A minibinder and its variants against 3-ketoacyl-ACP reductase

The surface this binder covers on 3-ketoacyl-ACP reductase is made of two helices, with an exposed strand and short loops between them. It carries several glutamates, mixed with basic, polar and nonpolar side chains. The structures here are computed, and every effect on binding comes from calculation rather than experiment.

Target sequence: MTKMQHDDDFKFPKQQQPEPGLQSKMSPQPDDGSTAYAGCNRLRGKKVLITGADSGIGRAVAIAYANEGADLVLNYLPEEESDAQDVRRIIESLGRKVELVPGDLKDEAFNKELVKQTVLSLDKIDTLVLVAGKQQANTDITTISTGQMIDTYTTNVFSLIWLVREALEYMPNGSSIITTSSIEAEDPSAYLIDYAGTKAAIKNTTFGLAKQLAQRGIRVNSVAPGPIWTPLQVAGGQLAENIPTFGKDTPLGRAGQPSEVAGAYVFLASDEASYITATSINVTGGLI

Starting binder, 64 residues: MEEEIEYYAENATPQAMYRFLRELIRKIGNDHPDFDRLLKLRFEWLQKVIKEEKEEDEREERRR

The binder meets this surface with its second and third helices and the loop joining them. Each mutant is built on, and compared with, the best design so far, which we call the current lead.

Once glutamate 53 to serine is introduced, the predicted interaction strengthens. On the binder's third helix, Glu53 forms a salt bridge with target Lys116 but also sits near the negative charge of target Glu113. Serine gives up the bridge and hydrogen-bonds to Glu113, so relief of repulsion probably outweighs the loss. This mutant becomes the current lead.

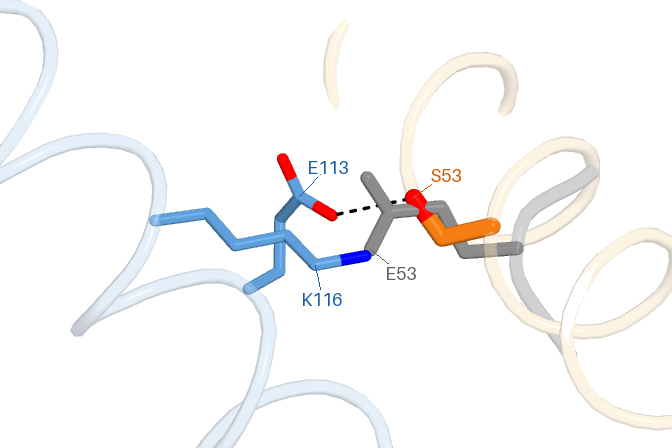
Glutamate 53 to serine, with the old side chain in gray, the new one in orange, and target Glu113 and Lys116 in blue. Here and below, any dashes link polar atoms that lie close in one sampled model; a bond that most other predictions lack is treated as absent in the text.

As for arginine 42 to lysine, the binder is predicted to bind far worse. From the third helix, Arg42 hydrogen-bonds to the target's Tyr76, pairs with its Glu81 and rests against its Pro102. With lysine, the binder cannot be placed reliably. Since the charge is conserved, arginine's reach and its flat, hydrogen-bonding guanidinium group are probably what matter.

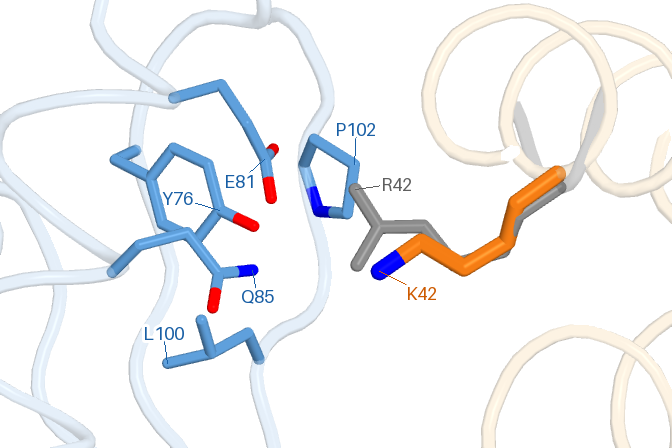
Arginine 42 to lysine, with target residues including Tyr76, Glu81 and Pro102.

Computed affinity following alanine 16 to glutamate is roughly maintained. Neither side chain at this second-helix position makes lasting contact with the target, which likely explains why the added charge matters little. The current lead keeps alanine.

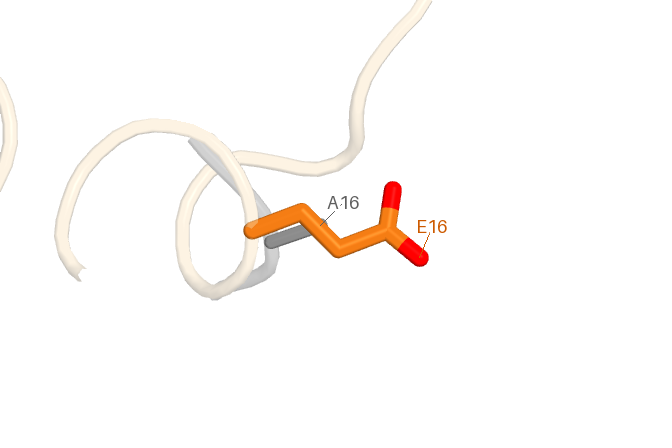
Alanine 16 to glutamate, with no target residue near enough to draw.

With isoleucine 50 to lysine, the modelled hold on the target loosens sharply. Ile50, on the third helix, nestles against target Ala109, Phe110 and Glu113, whereas the mutant has no dependable bound arrangement. Burying a charge in this largely nonpolar contact presumably costs more than the nearby glutamate can repay.

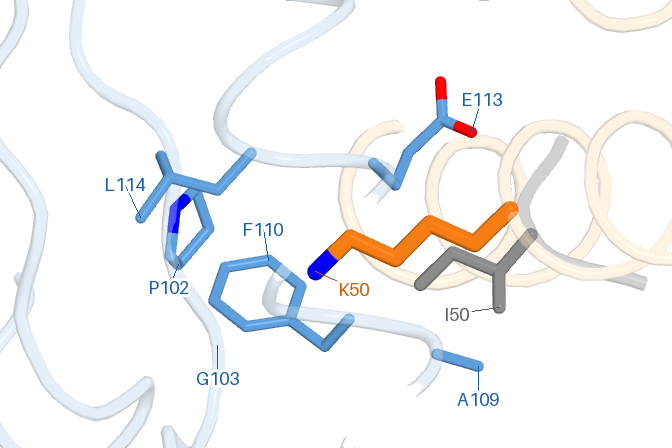
Isoleucine 50 to lysine, overlaid on the earlier design's pose, near target Ala109, Phe110 and Glu113.

Once serine 53 to isoleucine is introduced, the predicted interaction weakens greatly. The hydrogen bond to target Glu113 gives way to packing against that residue and Ala109, and the binder shifts. Its Tyr18 and Arg22 now reach target Pro102, and Arg22 bonds to target Gln117. Meanwhile its Gln15 and Tyr18 leave Gln117, and its Arg26 releases the backbone of target Val98. A bulky, branched side chain seems to fit here only by displacing the binder, and serine stays.

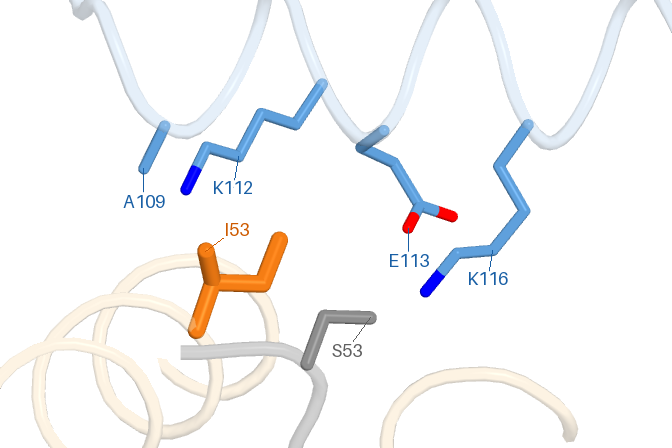
Serine 53 to isoleucine, with target Ala109, Lys112, Glu113 and Lys116.

As for phenylalanine 43 to valine, valine 49 to tyrosine, lysine 54 to tyrosine and aspartate 57 to glutamine together, the binder is expected to bind far worse. In the current lead, these third-helix residues meet the target at Pro78 and Pro102, at Glu113, at Ala109 and, through a salt bridge, at Lys112, respectively. The mutant yields no trustworthy complex. Losing the ring over the prolines could hurt, but no single substitution can be blamed.

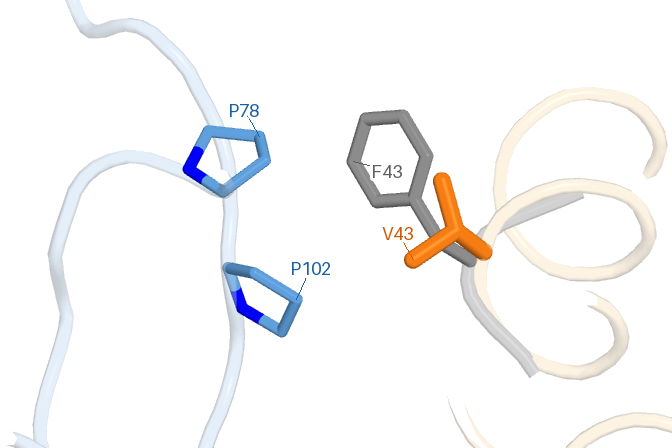
Phenylalanine 43 to valine, overlaid on the earlier design's pose, with target Pro78 and Pro102.

Predicted affinity following asparagine 30 to proline stays about level. Asn30, in the binder's loop, hydrogen-bonds to target Arg88 and Arg89. Proline only grazes Arg89, and binder Arg26 ends up near the like charge of Arg88. These contacts do not explain the tolerance, though exposed hydrogen bonds often add little because water competes for them. The substitution is not carried forward.

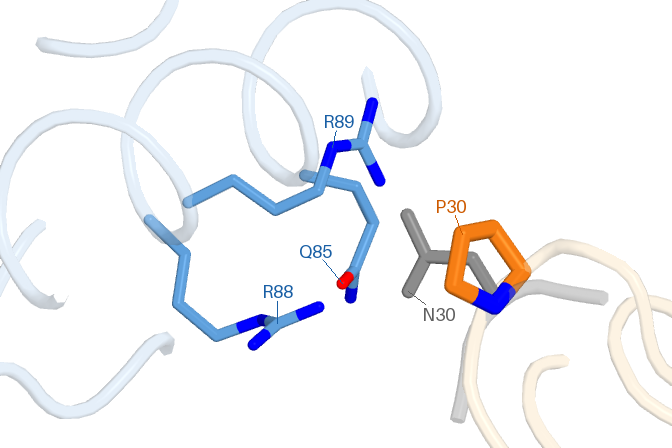
Asparagine 30 to proline, with target Gln85, Arg88 and Arg89.

With arginine 22 to glycine, the computed hold loosens. Arg22, on the second helix, lies against target Glu99 in a salt bridge, while glycine makes no stable contact. Binder Arg42 takes up Glu99 but loses target Tyr76, and binder Arg26 loses target Glu92 and Val98. The cost may come from this rearrangement as well as the missing bridge, and glycine also tends to destabilize helices.

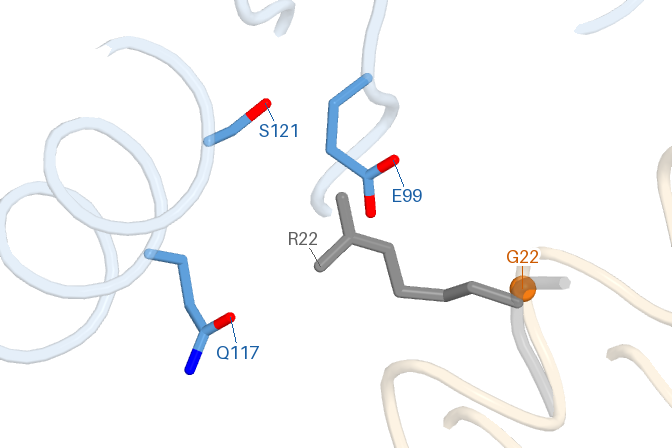
Arginine 22 to glycine, with target Glu99, Gln117 and Ser121.

Once arginine 26 to glutamate, arginine 42 to glutamate, leucine 46 to valine and aspartate 57 to asparagine are introduced together, the predicted interaction weakens severely. In the current lead, Arg26 pairs with target Glu92 and Glu99, Arg42 with target Glu81 and Asp57 with target Lys112, while Leu46 covers target Pro102. No convincing placement survives. Pointing acids at acids is a plausible cause, although the individual effects cannot be separated.

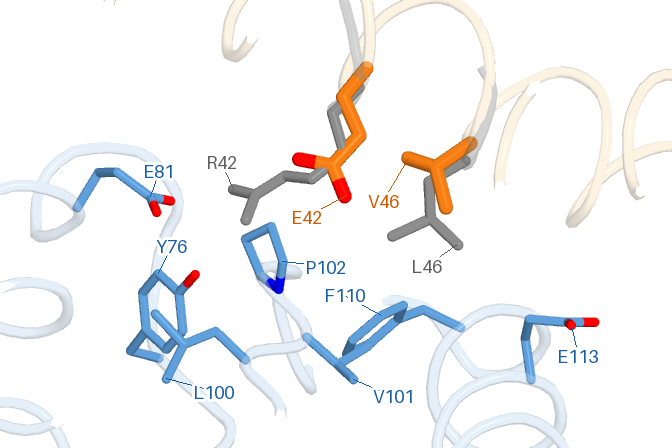
Arginine 42 to glutamate and leucine 46 to valine, overlaid on the earlier design's pose, near target Tyr76, Glu81 and Pro102.

As for arginine 26 to lysine, the binder is predicted to bind about as well as before. This second-helix arginine bridges to target Glu92 and Glu99 and hydrogen-bonds to the backbone of target Val98, yet lysine merely brushes Glu99. Those bonds appear to be worth less than they look, in contrast to the ones at position 42. The current lead retains arginine.

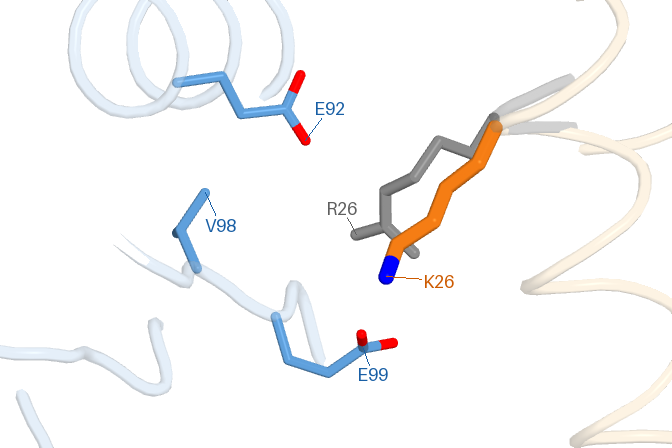
Arginine 26 to lysine, with target Glu92, Val98 and Glu99.

Modelled affinity following leucine 46 to tryptophan falls steeply. Leucine sits against target Pro102 from the middle of the third helix, and with tryptophan the binder's position becomes uncertain. The indole is probably too large for the space.

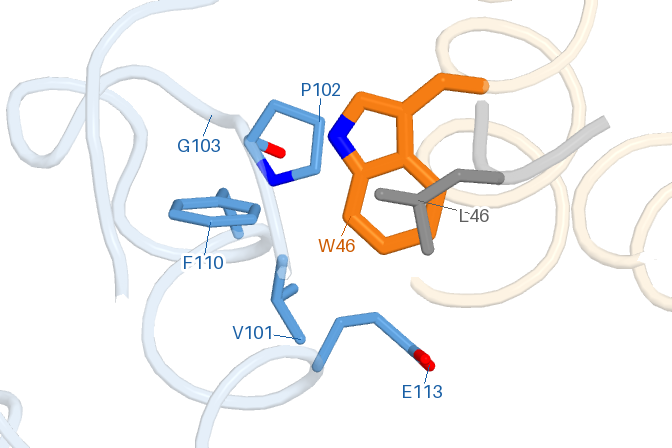
Leucine 46 to tryptophan, with target residues including Pro102, Phe110 and Glu113.

With glutamine 15 to threonine, the predicted hold loosens. Gln15, on the second helix, hydrogen-bonds to target Gln117, which threonine seems too short to reach. The hydrogen bonds from binder Arg26 to target Val98 and from binder Ser53 to target Glu113 also disappear, suggesting that Gln15 helps seat the binder.

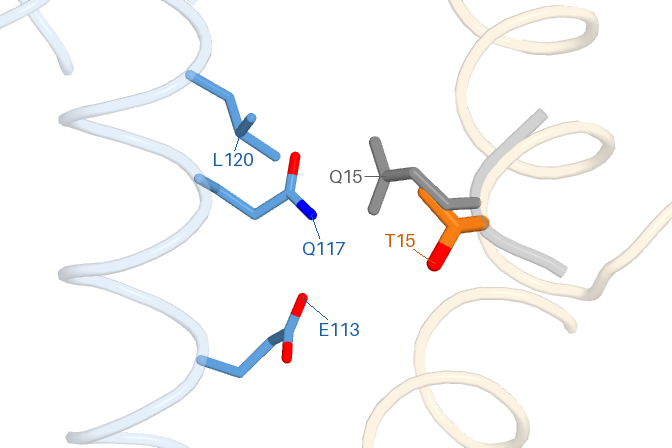
Glutamine 15 to threonine, with target Glu113, Gln117 and Leu120.

Once glutamine 15 to isoleucine, phenylalanine 35 to valine, arginine 42 to lysine and valine 49 to leucine are combined, the computed interaction weakens drastically. Besides altering Gln15 and Arg42, this mutant changes the residues lying against target Gln85 and Glu113, and its bound geometry is unresolved. Lysine 42 alone already causes a large predicted loss, so we learn little about the other substitutions.

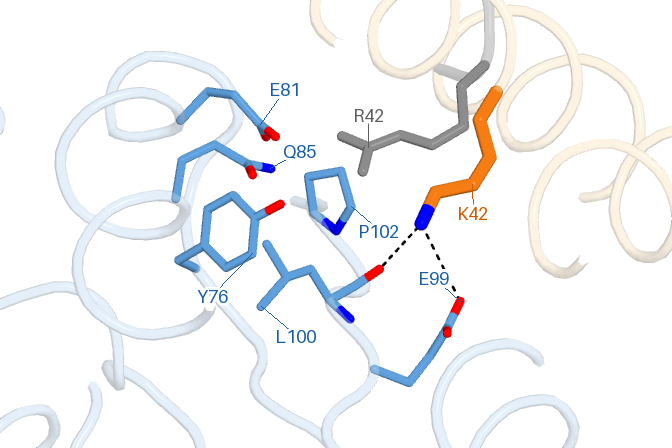
Arginine 42 to lysine, with target residues including Tyr76, Glu81, Glu99 and Pro102.

As for arginine 22 to glutamine, glycine 29 to proline, leucine 39 to valine and phenylalanine 43 to tyrosine together, the binder is predicted to bind far better. Gln22 trades the salt bridge with target Glu99 for a hydrogen bond to the backbone of target Leu100, which binder Tyr18 now bonds to as well. Pro29, in the loop, lightly touches target Arg89. On the third helix, Val39 keeps the contact with target Glu81, and Tyr43 still covers target Pro78 and Pro102.

Elsewhere, binder Arg26 settles against target Arg88 despite their like charges, while binder Asn30 and Ile50 lose packing with target Arg89 and Ala109, respectively. The bonds to the strand may explain the gain, since its backbone offers fixed partners, and proline may stiffen the loop, but none of the substitutions is tested alone. All four pass into the current lead.

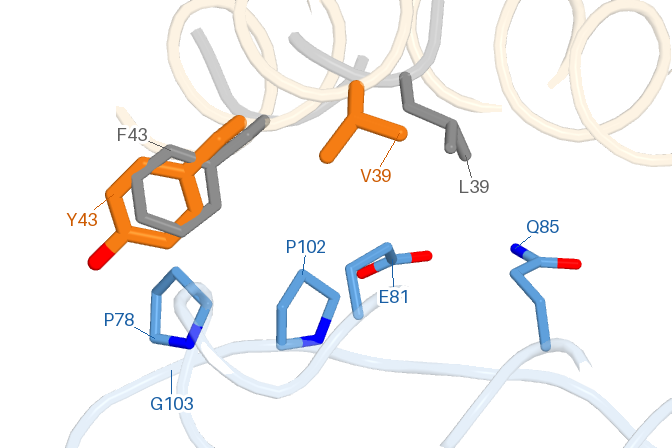
Phenylalanine 43 to tyrosine and leucine 39 to valine, with target residues including Pro78, Glu81 and Pro102.

With leucine 46 to tyrosine, valine 49 to threonine, lysine 54 to leucine and aspartate 57 to glutamate, the modelled hold loosens greatly. Along the third helix, Tyr46 meets target Phe110 instead of Pro102, Thr49 loses target Glu113, Leu54 only skims target Ala109, and Glu57 keeps the bridge to target Lys112 but not Lys116. Binder Ile25 and Phe35 gain contact with target Glu81 and Ser82, but binder Gln15 and Tyr18 lose target Gln117, and Tyr18 also lets go of Leu100. Crowding at position 46 would fit the tryptophan result, though the other substitutions may contribute.

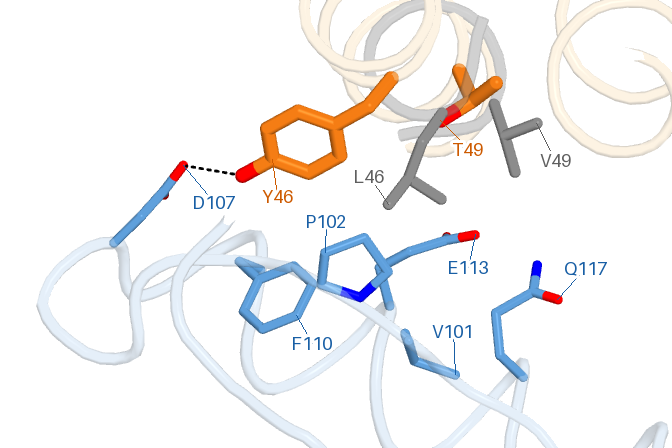
Leucine 46 to tyrosine and valine 49 to threonine, with target residues including Pro102, Phe110 and Glu113.

The best design overall combines glutamate 53 to serine with arginine 22 to glutamine, glycine 29 to proline, leucine 39 to valine and phenylalanine 43 to tyrosine. It is predicted to bind far better than the start, and its interface is modelled with confidence.

Final sequence: MEEEIEYYAENATPQAMYRFLQELIRKIPNDHPDFDRLVKLRYEWLQKVIKESKEEDEREERRR

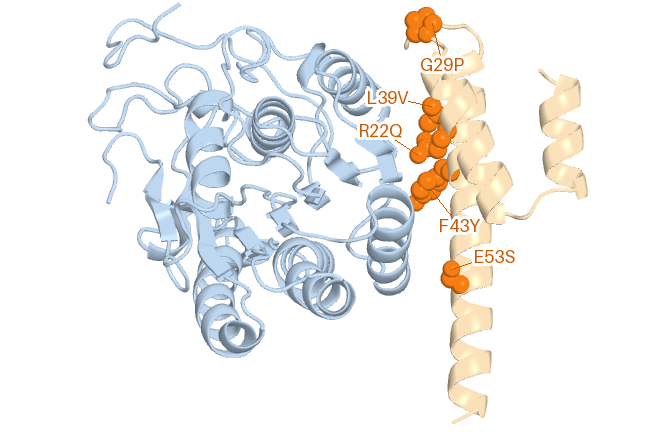
The whole final complex, with the target in pale blue, the binder in pale orange, and side chains that differ from the start as orange spheres.

The predictions favor a binder anchored by its third helix: arginine at 42 for target Tyr76 and Glu81, a medium-sized aliphatic residue at 46 over target Pro102, and a nonpolar one at 50 against target Phe110. Position 53 does best small and polar beside target Glu113. The best design also keeps a ring at 43 over the target's prolines and aspartate at 57 by its lysines, though neither is tested separately. On the second helix, the predictions favor side chains long enough to form polar bonds, with glutamine at 15 reaching target Gln117, and Tyr18 and Gln22 reaching the backbone of target Leu100. Binder positions 16, 26 and 30 tolerate the single substitutions tried. The choices to avoid, by these predictions, are lysine at 42 or 50, a large aromatic at 46, isoleucine or glutamate at 53, threonine at 15, glycine at 22, and probably acids in place of the arginines that face the target's glutamates.